# Mutations in a nanobody against LSm3

The target is the U6 snRNA-associated Sm-like protein LSm3 from Saccharomycetales: MSTIQAEQQQDQQPLDLIRFQLDEYVLVKLRGARELKGKLQGYDSHCNMVLSDAEETIYTSNEDDDSENTSEEPIVKKTAMVFVRGDSVILISPIQ

The starting nanobody, numbered sequentially along its chain, is: QVQLVESGGGLVQAGGSLRLSCAASERLSNFLYHGWFRQAPGKEREFVAAISSTGKSTDYADSVKGRFTISRDNNKNTISLQMNSLKPEDTAVYYCAAAEEGLFKSLEEKYDHWGQGTQVTVSS

Computed backbone of the complex, before any changes:
Amino acid sequence: MSTIQAEQQQDQQPLDLIRFQLDEYVLVKLRGARELKGKLQGYDSHCNMVLSDAEETIYTSNEDDDSENTSEEPIVKKTAMVFVRGDSVILISPIQ
Amino acid sequence: QVQLVESGGGLVQAGGSLRLSCAASERLSNFLYHGWFRQAPGKEREFVAAISSTGKSTDYADSVKGRFTISRDNNKNTISLQMNSLKPEDTAVYYCAAAEEGLFKSLEEKYDHWGQGTQVTVSS
């Protein structure tokens, strides 16, 4: 198995690239300024996923107050297992 | 066409051990999960154990945790089930199975490829 295979010709379905991430920690960017980090436990052809040991980060926007560059602390939630709907996924990437 | 062939079944006394093997005709990495299921006479087939294609994660039915161990050998294209501390209620036909996708390893309906089964009989 090699990550180099991901650069080969696109004779594979896009979900085959997700298979290389099985059992690895991934970053999943979701709609609504939310991110998940977790171990990819499984997925299906609709890009639904189950992540374990998950950490959700919810980025909140400042109110319209440009006079202050107050660093927003994102909301971080830890969950042992989370189901992710494929239609909520913007992108999936490995965590280095 | 994927072929899965189980072996290692037989008769064993309660408290004994058996090791089942499942030979696969394709590379194990072609699938997301491999699993073992069992079916006792007159009962529905039930999940026993599963292992991810990488070997890094496993799942077990509550009834076998601590007694059974699933493993894989990529060089031999085999999945094994080590069964220790066997009980009469473990008597069943054991099936090896493979799934190309799935949200959980225990979901029987996601397993598309099945072996013929091997009989395990545990006497008291």

Every structure and effect reported here comes from computational prediction rather than measurement.

## Lysine 56 to isoleucine, leucine 103 to serine

This pair of binder mutations is a predicted regression from the baseline, the best design so far and at present the starting nanobody. The original Lys56 lies against target Asp23 and forms a salt bridge with target Glu24. Binder Leu103 nestles among the target's Tyr43, Asn48, Met49, Val50 and Phe83, a largely hydrophobic patch. The mutant cannot be placed reliably, and losing either the charge pair or the nonpolar contact could be responsible.

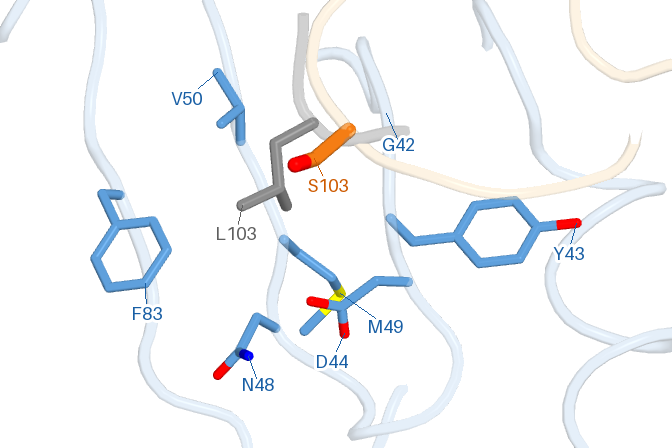
Leucine 103 to serine is overlaid on the earlier pose, with the old side chain gray, the new one orange, and target residues including Tyr43, Val50 and Phe83 blue. The close-ups each come from a single predicted structure, whose polar contacts are dashed; the text goes by what most predictions agree on, which may be fewer bonds.

## Leucine 32 to lysine, glycine 102 to alanine

Our model suggests that these mutations together hinder recognition of the target. In the baseline, Leu32 rests on target Leu22 and Tyr43, while binder Gly102 hydrogen-bonds to that tyrosine, backbone to backbone. No dependable complex emerges for the mutant. Lysine may bring charge into a nonpolar contact, or alanine may crowd the paired backbones.

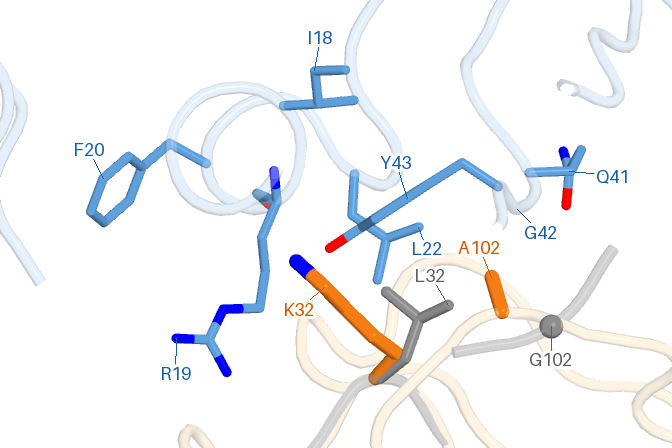
Leucine 32 to lysine and glycine 102 to alanine are overlaid on the earlier pose near target Leu22 and Tyr43.

## Tyrosine 33 to threonine

The bottom line on threonine at 33 is poorer predicted binding. Binder Tyr33 hydrogen-bonds to the backbone of target Gln41. Threonine gives up both the reach and the ring of tyrosine, and with the mutant's placement uncertain, this result cannot say which matters.

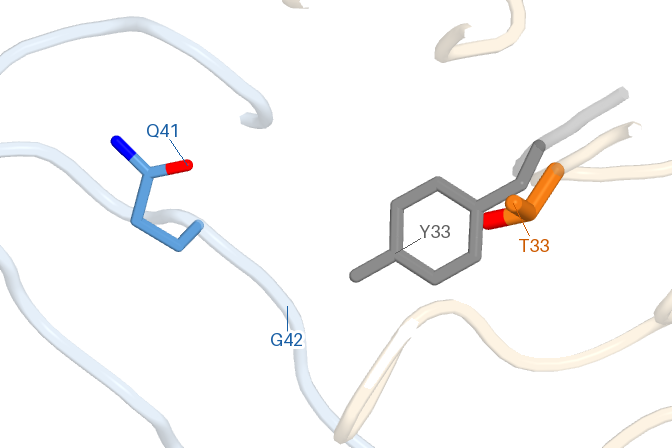
Tyrosine 33 to threonine appears beside target Gln41 and Gly42.

## Leucine 32 to lysine, tyrosine 33 to serine

Against the target, this double mutant is predicted to fall behind the baseline. It replaces neighbours in the first binding loop, CDR1, that meet target Leu22, Tyr43 and Gln41. Its own contacts are unresolved, but exchanging hydrophobic bulk for polar groups plausibly loosens the fit.

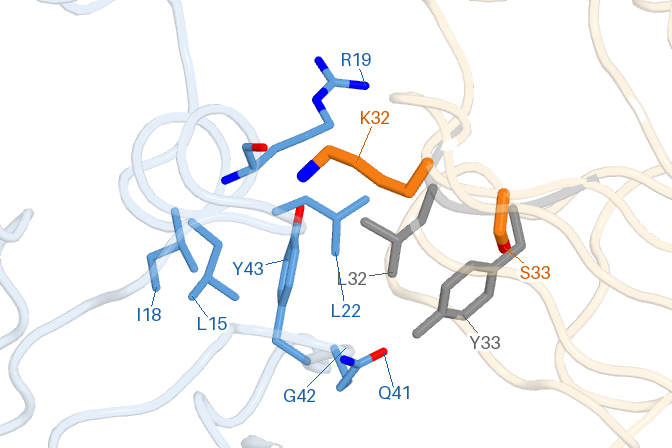
Leucine 32 to lysine and tyrosine 33 to serine are overlaid on the earlier pose near target Leu22, Gln41 and Tyr43.

## Threonine 54 to alanine, leucine 103 to glutamine

Modelling suggests that this combination impairs recognition. Binder Thr54, in CDR2, touches and hydrogen-bonds to target Asp23, and alanine lacks its hydroxyl. Glutamine brings a polar amide to the hydrophobic patch that binder Leu103 occupies. Either could hurt, and there is no trustworthy structure to consult.

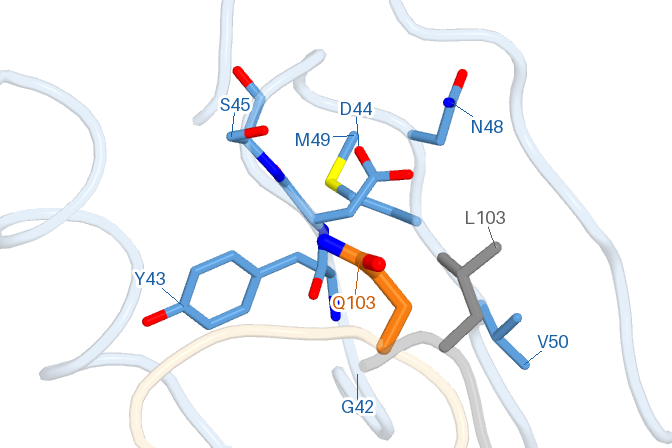
Leucine 103 to glutamine is overlaid on the earlier pose among target Tyr43, Asn48, Met49 and Val50.

## Leucine 32 to valine, glycine 102 to phenylalanine

The net result of this pair is weaker predicted binding. The mutant has no well-defined position on the target. Valine may be too short to cover target Leu22 and Tyr43, while phenylalanine may obstruct the close approach that binder Gly102 allows in CDR3.

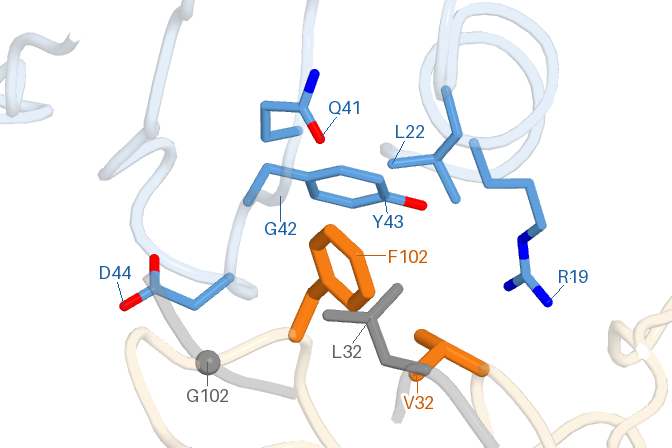
Leucine 32 to valine and glycine 102 to phenylalanine appear with target Leu22, Gly42 and Tyr43.

## Leucine 32 to phenylalanine, glycine 102 to methionine

Enlarging both residues is a computed step back from the baseline. The new side chains are hydrophobic, yet the contacts with target Leu22 and Tyr43 can no longer be established. Shape may count as much as hydrophobicity, though the two effects cannot be separated.

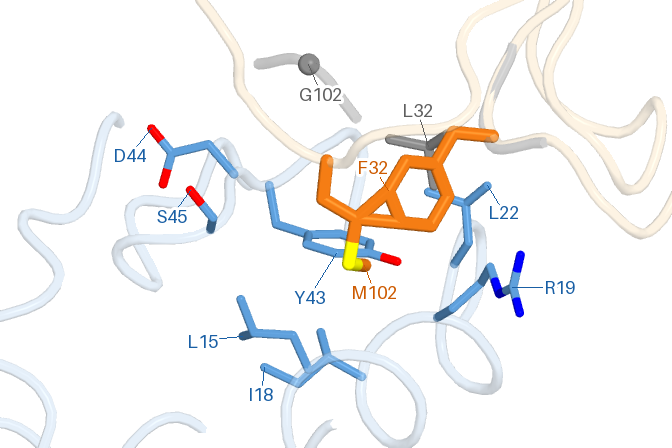
Leucine 32 to phenylalanine and glycine 102 to methionine are overlaid on the earlier pose near target Leu22, Tyr43 and Asp44.

## Phenylalanine 31 to tyrosine, glycine 102 to tyrosine

Our model indicates that the two tyrosines hinder recognition. Binder Phe31 only grazes target Arg19, whereas binder Gly102 pairs with the target's backbone. Crowding at 102 seems the likelier cause, although neither mutation is isolated and the complex is uncertain.

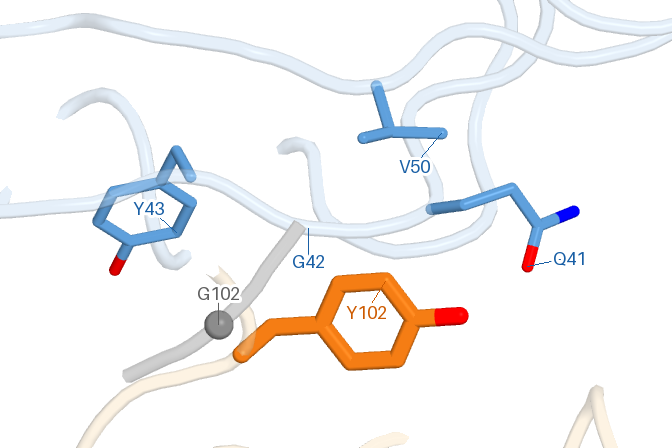
Glycine 102 to tyrosine appears beside target Gln41, Gly42, Tyr43 and Val50.

## Serine 53 to tryptophan

The bottom line on tryptophan at 53 is greatly improved predicted binding. Serine merely brushes target Leu22. Tryptophan spreads across the target's Arg19, Phe20 and Leu22 and hydrogen-bonds to the Arg19 backbone. The indole probably suits this helical site because it offers a broad nonpolar face together with a hydrogen-bond donor.

Elsewhere, binder Glu101 settles against target Ser45, and binder Lys105 loses its hydrogen bond to target Gln41. This mutant replaces the starting nanobody as the baseline.

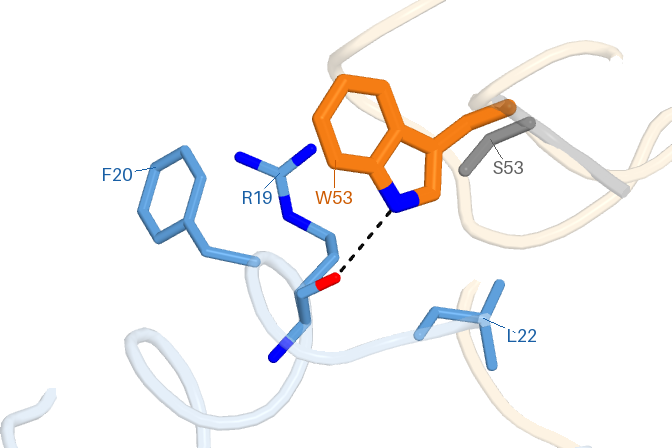
Serine 53 to tryptophan appears with target Arg19, Phe20 and Leu22.

## Tyrosine 33 to phenylalanine, serine 52 to alanine

Removing these two hydroxyls is a predicted improvement on the baseline, and both mutations are kept. Phe33 gives up the hydrogen bond to target Gln41 and only skims target Leu22, Gln41 and Gly42. Ala52 loses the bond to target Asp23, but binder Ser57 supplies one instead. Binder Trp53 also eases off target Leu22. These contacts do not readily explain the gain.

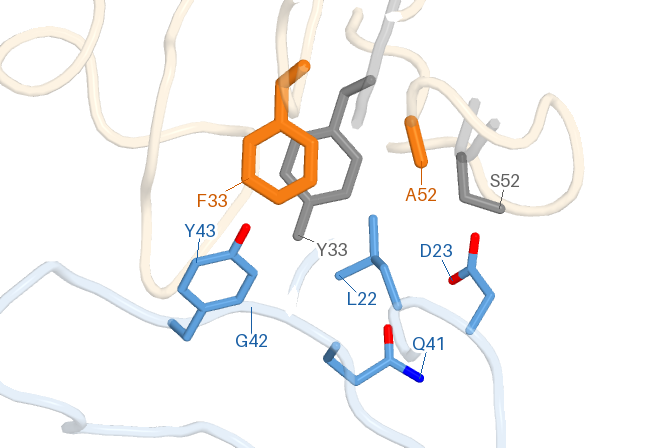
Tyrosine 33 to phenylalanine and serine 52 to alanine appear near target Leu22, Asp23 and Gln41.

## Alanine 52 to serine

Our model suggests that restoring serine leaves recognition essentially unaffected, so Ala52 stays. Ser52 regains its hydrogen bond to target Asp23 as binder Ser57 loses its own, apparently an even trade.

By inference, the preceding gain belongs mainly to binder Phe33. Since threonine there fares worse than tyrosine, the ring seems to matter more than the hydroxyl.

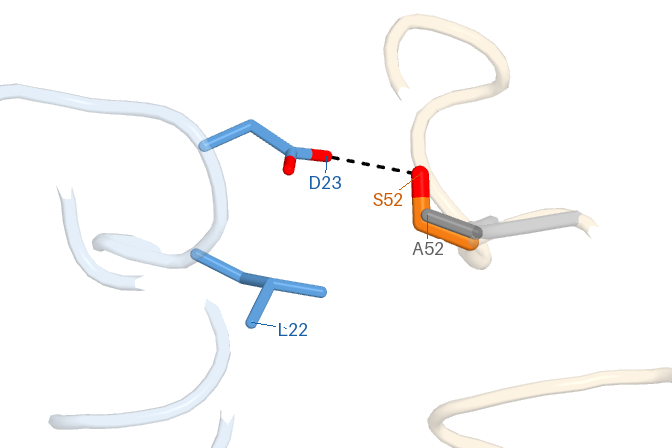
Alanine 52 to serine appears beside target Leu22 and Asp23.

## Glutamate 101 to threonine, leucine 103 to glycine

The upshot of this pair is far poorer predicted binding. Baseline Glu101 lies along target Asp44 and Ser45, hydrogen-bonding to the latter's backbone and side chain. Threonine may not reach as far, and glycine would leave the hydrophobic patch around target Val50 uncovered. No credible arrangement emerges, and the loss cannot be apportioned.

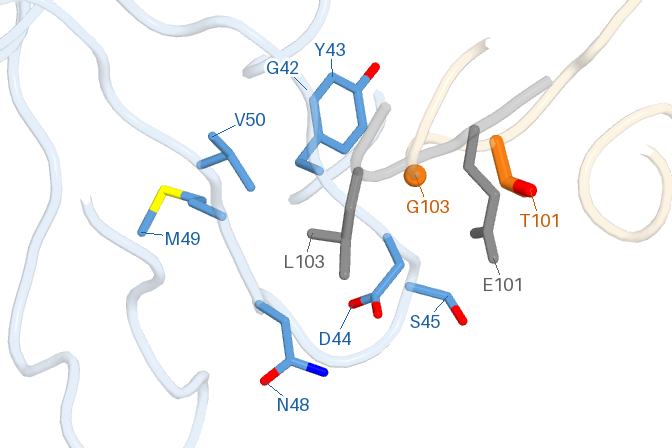
Glutamate 101 to threonine and leucine 103 to glycine are overlaid on the earlier pose near target Tyr43, Asp44, Ser45 and Val50.

## Serine 29 to isoleucine, glutamate 108 to arginine

Against the target, this double mutant is a computed advance on the baseline, and both mutations carry forward. Neither new residue keeps a stable hold on the target. The backbone hydrogen bond to target Arg19 passes from binder residue 29 to Asn30. A shift in CDR1 or a more positive charge facing an acidic target might help, but direct contacts leave the gain unexplained.

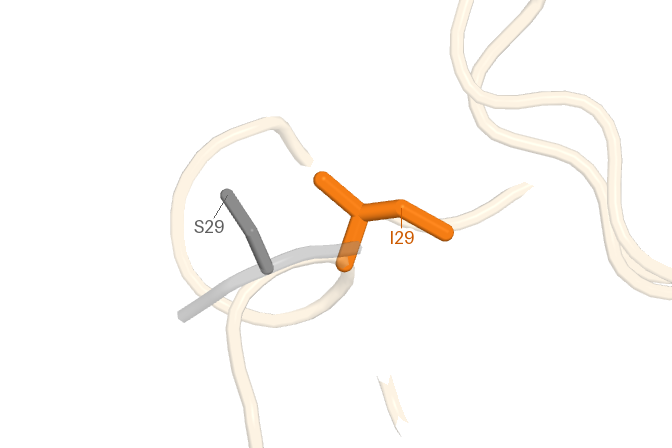
Serine 29 to isoleucine is shown with the old binder overlaid on the new pose and no target residue near enough to draw.

## Isoleucine 29 to aspartate

Modelling suggests that aspartate at 29 hinders recognition, so isoleucine stays. The backbone bond to target Arg19 returns from binder Asn30 to residue 29, as with serine. Isoleucine may therefore favor a more suitable loop shape, although the added negative charge could also matter.

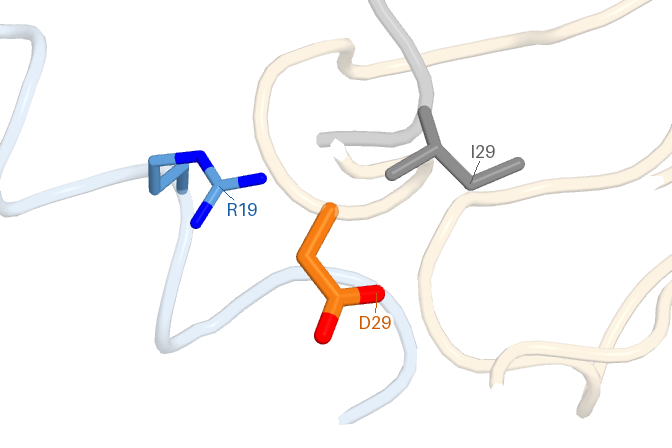
Isoleucine 29 to aspartate appears near target Arg19, with the old binder overlaid on the new pose.

## Alanine 52 to serine, phenylalanine 104 to tyrosine

The bottom line on adding these hydroxyls is poorer predicted binding, and neither is kept. Ser52 again displaces binder Ser57 as the partner of target Asp23. That exchange is neutral in the earlier background, which points to Tyr104. It rests on target Val50 just as phenylalanine does, so the contacts show no cause, but a hydroxyl may be unwelcome beside this nonpolar surface.

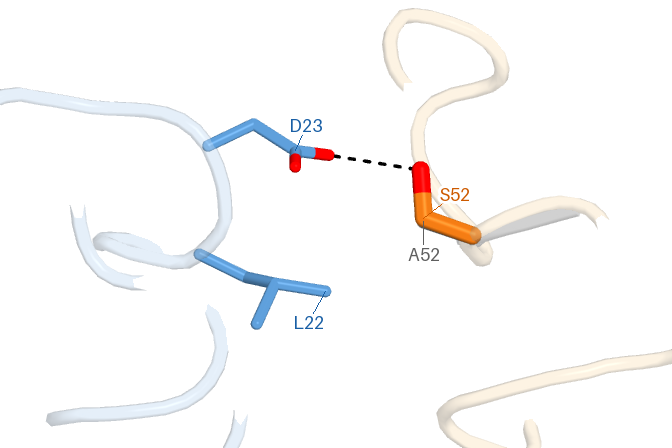
Alanine 52 to serine is shown with target Leu22 and Asp23.

## Glycine 102 to arginine

Arginine at 102 is a large predicted regression, and the baseline stands. The mutant has no reliable placement in which to trace the backbone bond to target Tyr43. This mutation isolates position 102, and every mutant replacing the glycine fares worse. The site probably needs glycine's small size or conformational freedom.

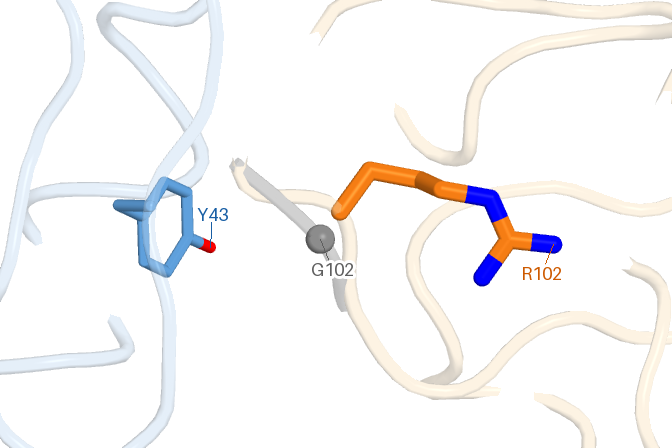
Glycine 102 to arginine appears beside target Tyr43.

## What LSm3 asks of a binder

The best design, predicted to be far better than the start, carries serine 29 to isoleucine, tyrosine 33 to phenylalanine, serine 52 to alanine, serine 53 to tryptophan and glutamate 108 to arginine. Its interface is modelled with moderate confidence.

Its sequence is: QVQLVESGGGLVQAGGSLRLSCAASERLINFLFHGWFRQAPGKEREFVAAIAWTGKSTDYADSVKGRFTISRDNNKNTISLQMNSLKPEDTAVYYCAAAEEGLFKSLREKYDHWGQGTQVTVSS

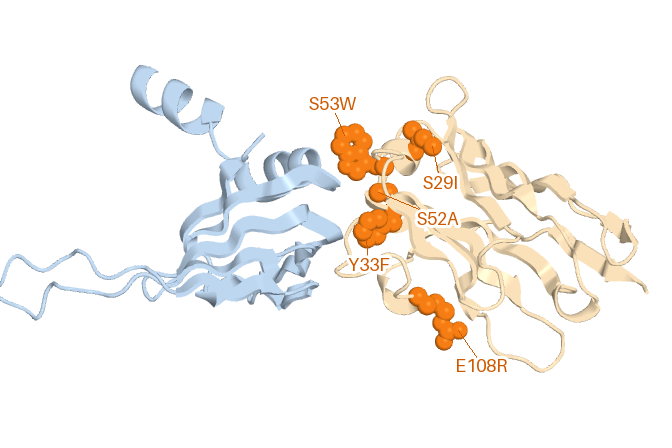
The final complex shows the target in pale blue and the binder in pale orange, with side chains that differ from the start as orange spheres.

The predictions favor well-fitted hydrophobic contacts. Tryptophan at binder position 53, covering target Arg19 and Phe20, gives the clearest gain. Binder Leu32 meets target Leu22 and Tyr43, while binder Leu103 and Phe104 cover the patch around target Val50, though these three are tested only in double mutants. Glycine is favored at 102, where the backbones pair.

Polar contacts complete the modelled interface. The binder's Thr54 and Ser57 offer hydrogen bonds to target Asp23, its Lys56 a positive charge to target Glu24, its Glu101 an acceptor to target Ser45, and its Asn30 a backbone bond to target Arg19. In supporting binder positions, the predictions favor phenylalanine at 33 and isoleucine at 29, and accept alanine or serine at 52. The separate contribution of Arg108 is unknown.

They argue against replacing binder Gly102 or losing the ring at 33 and, less certainly, against exchanging Leu32, making 103 small or polar, or adding a hydroxyl at 104.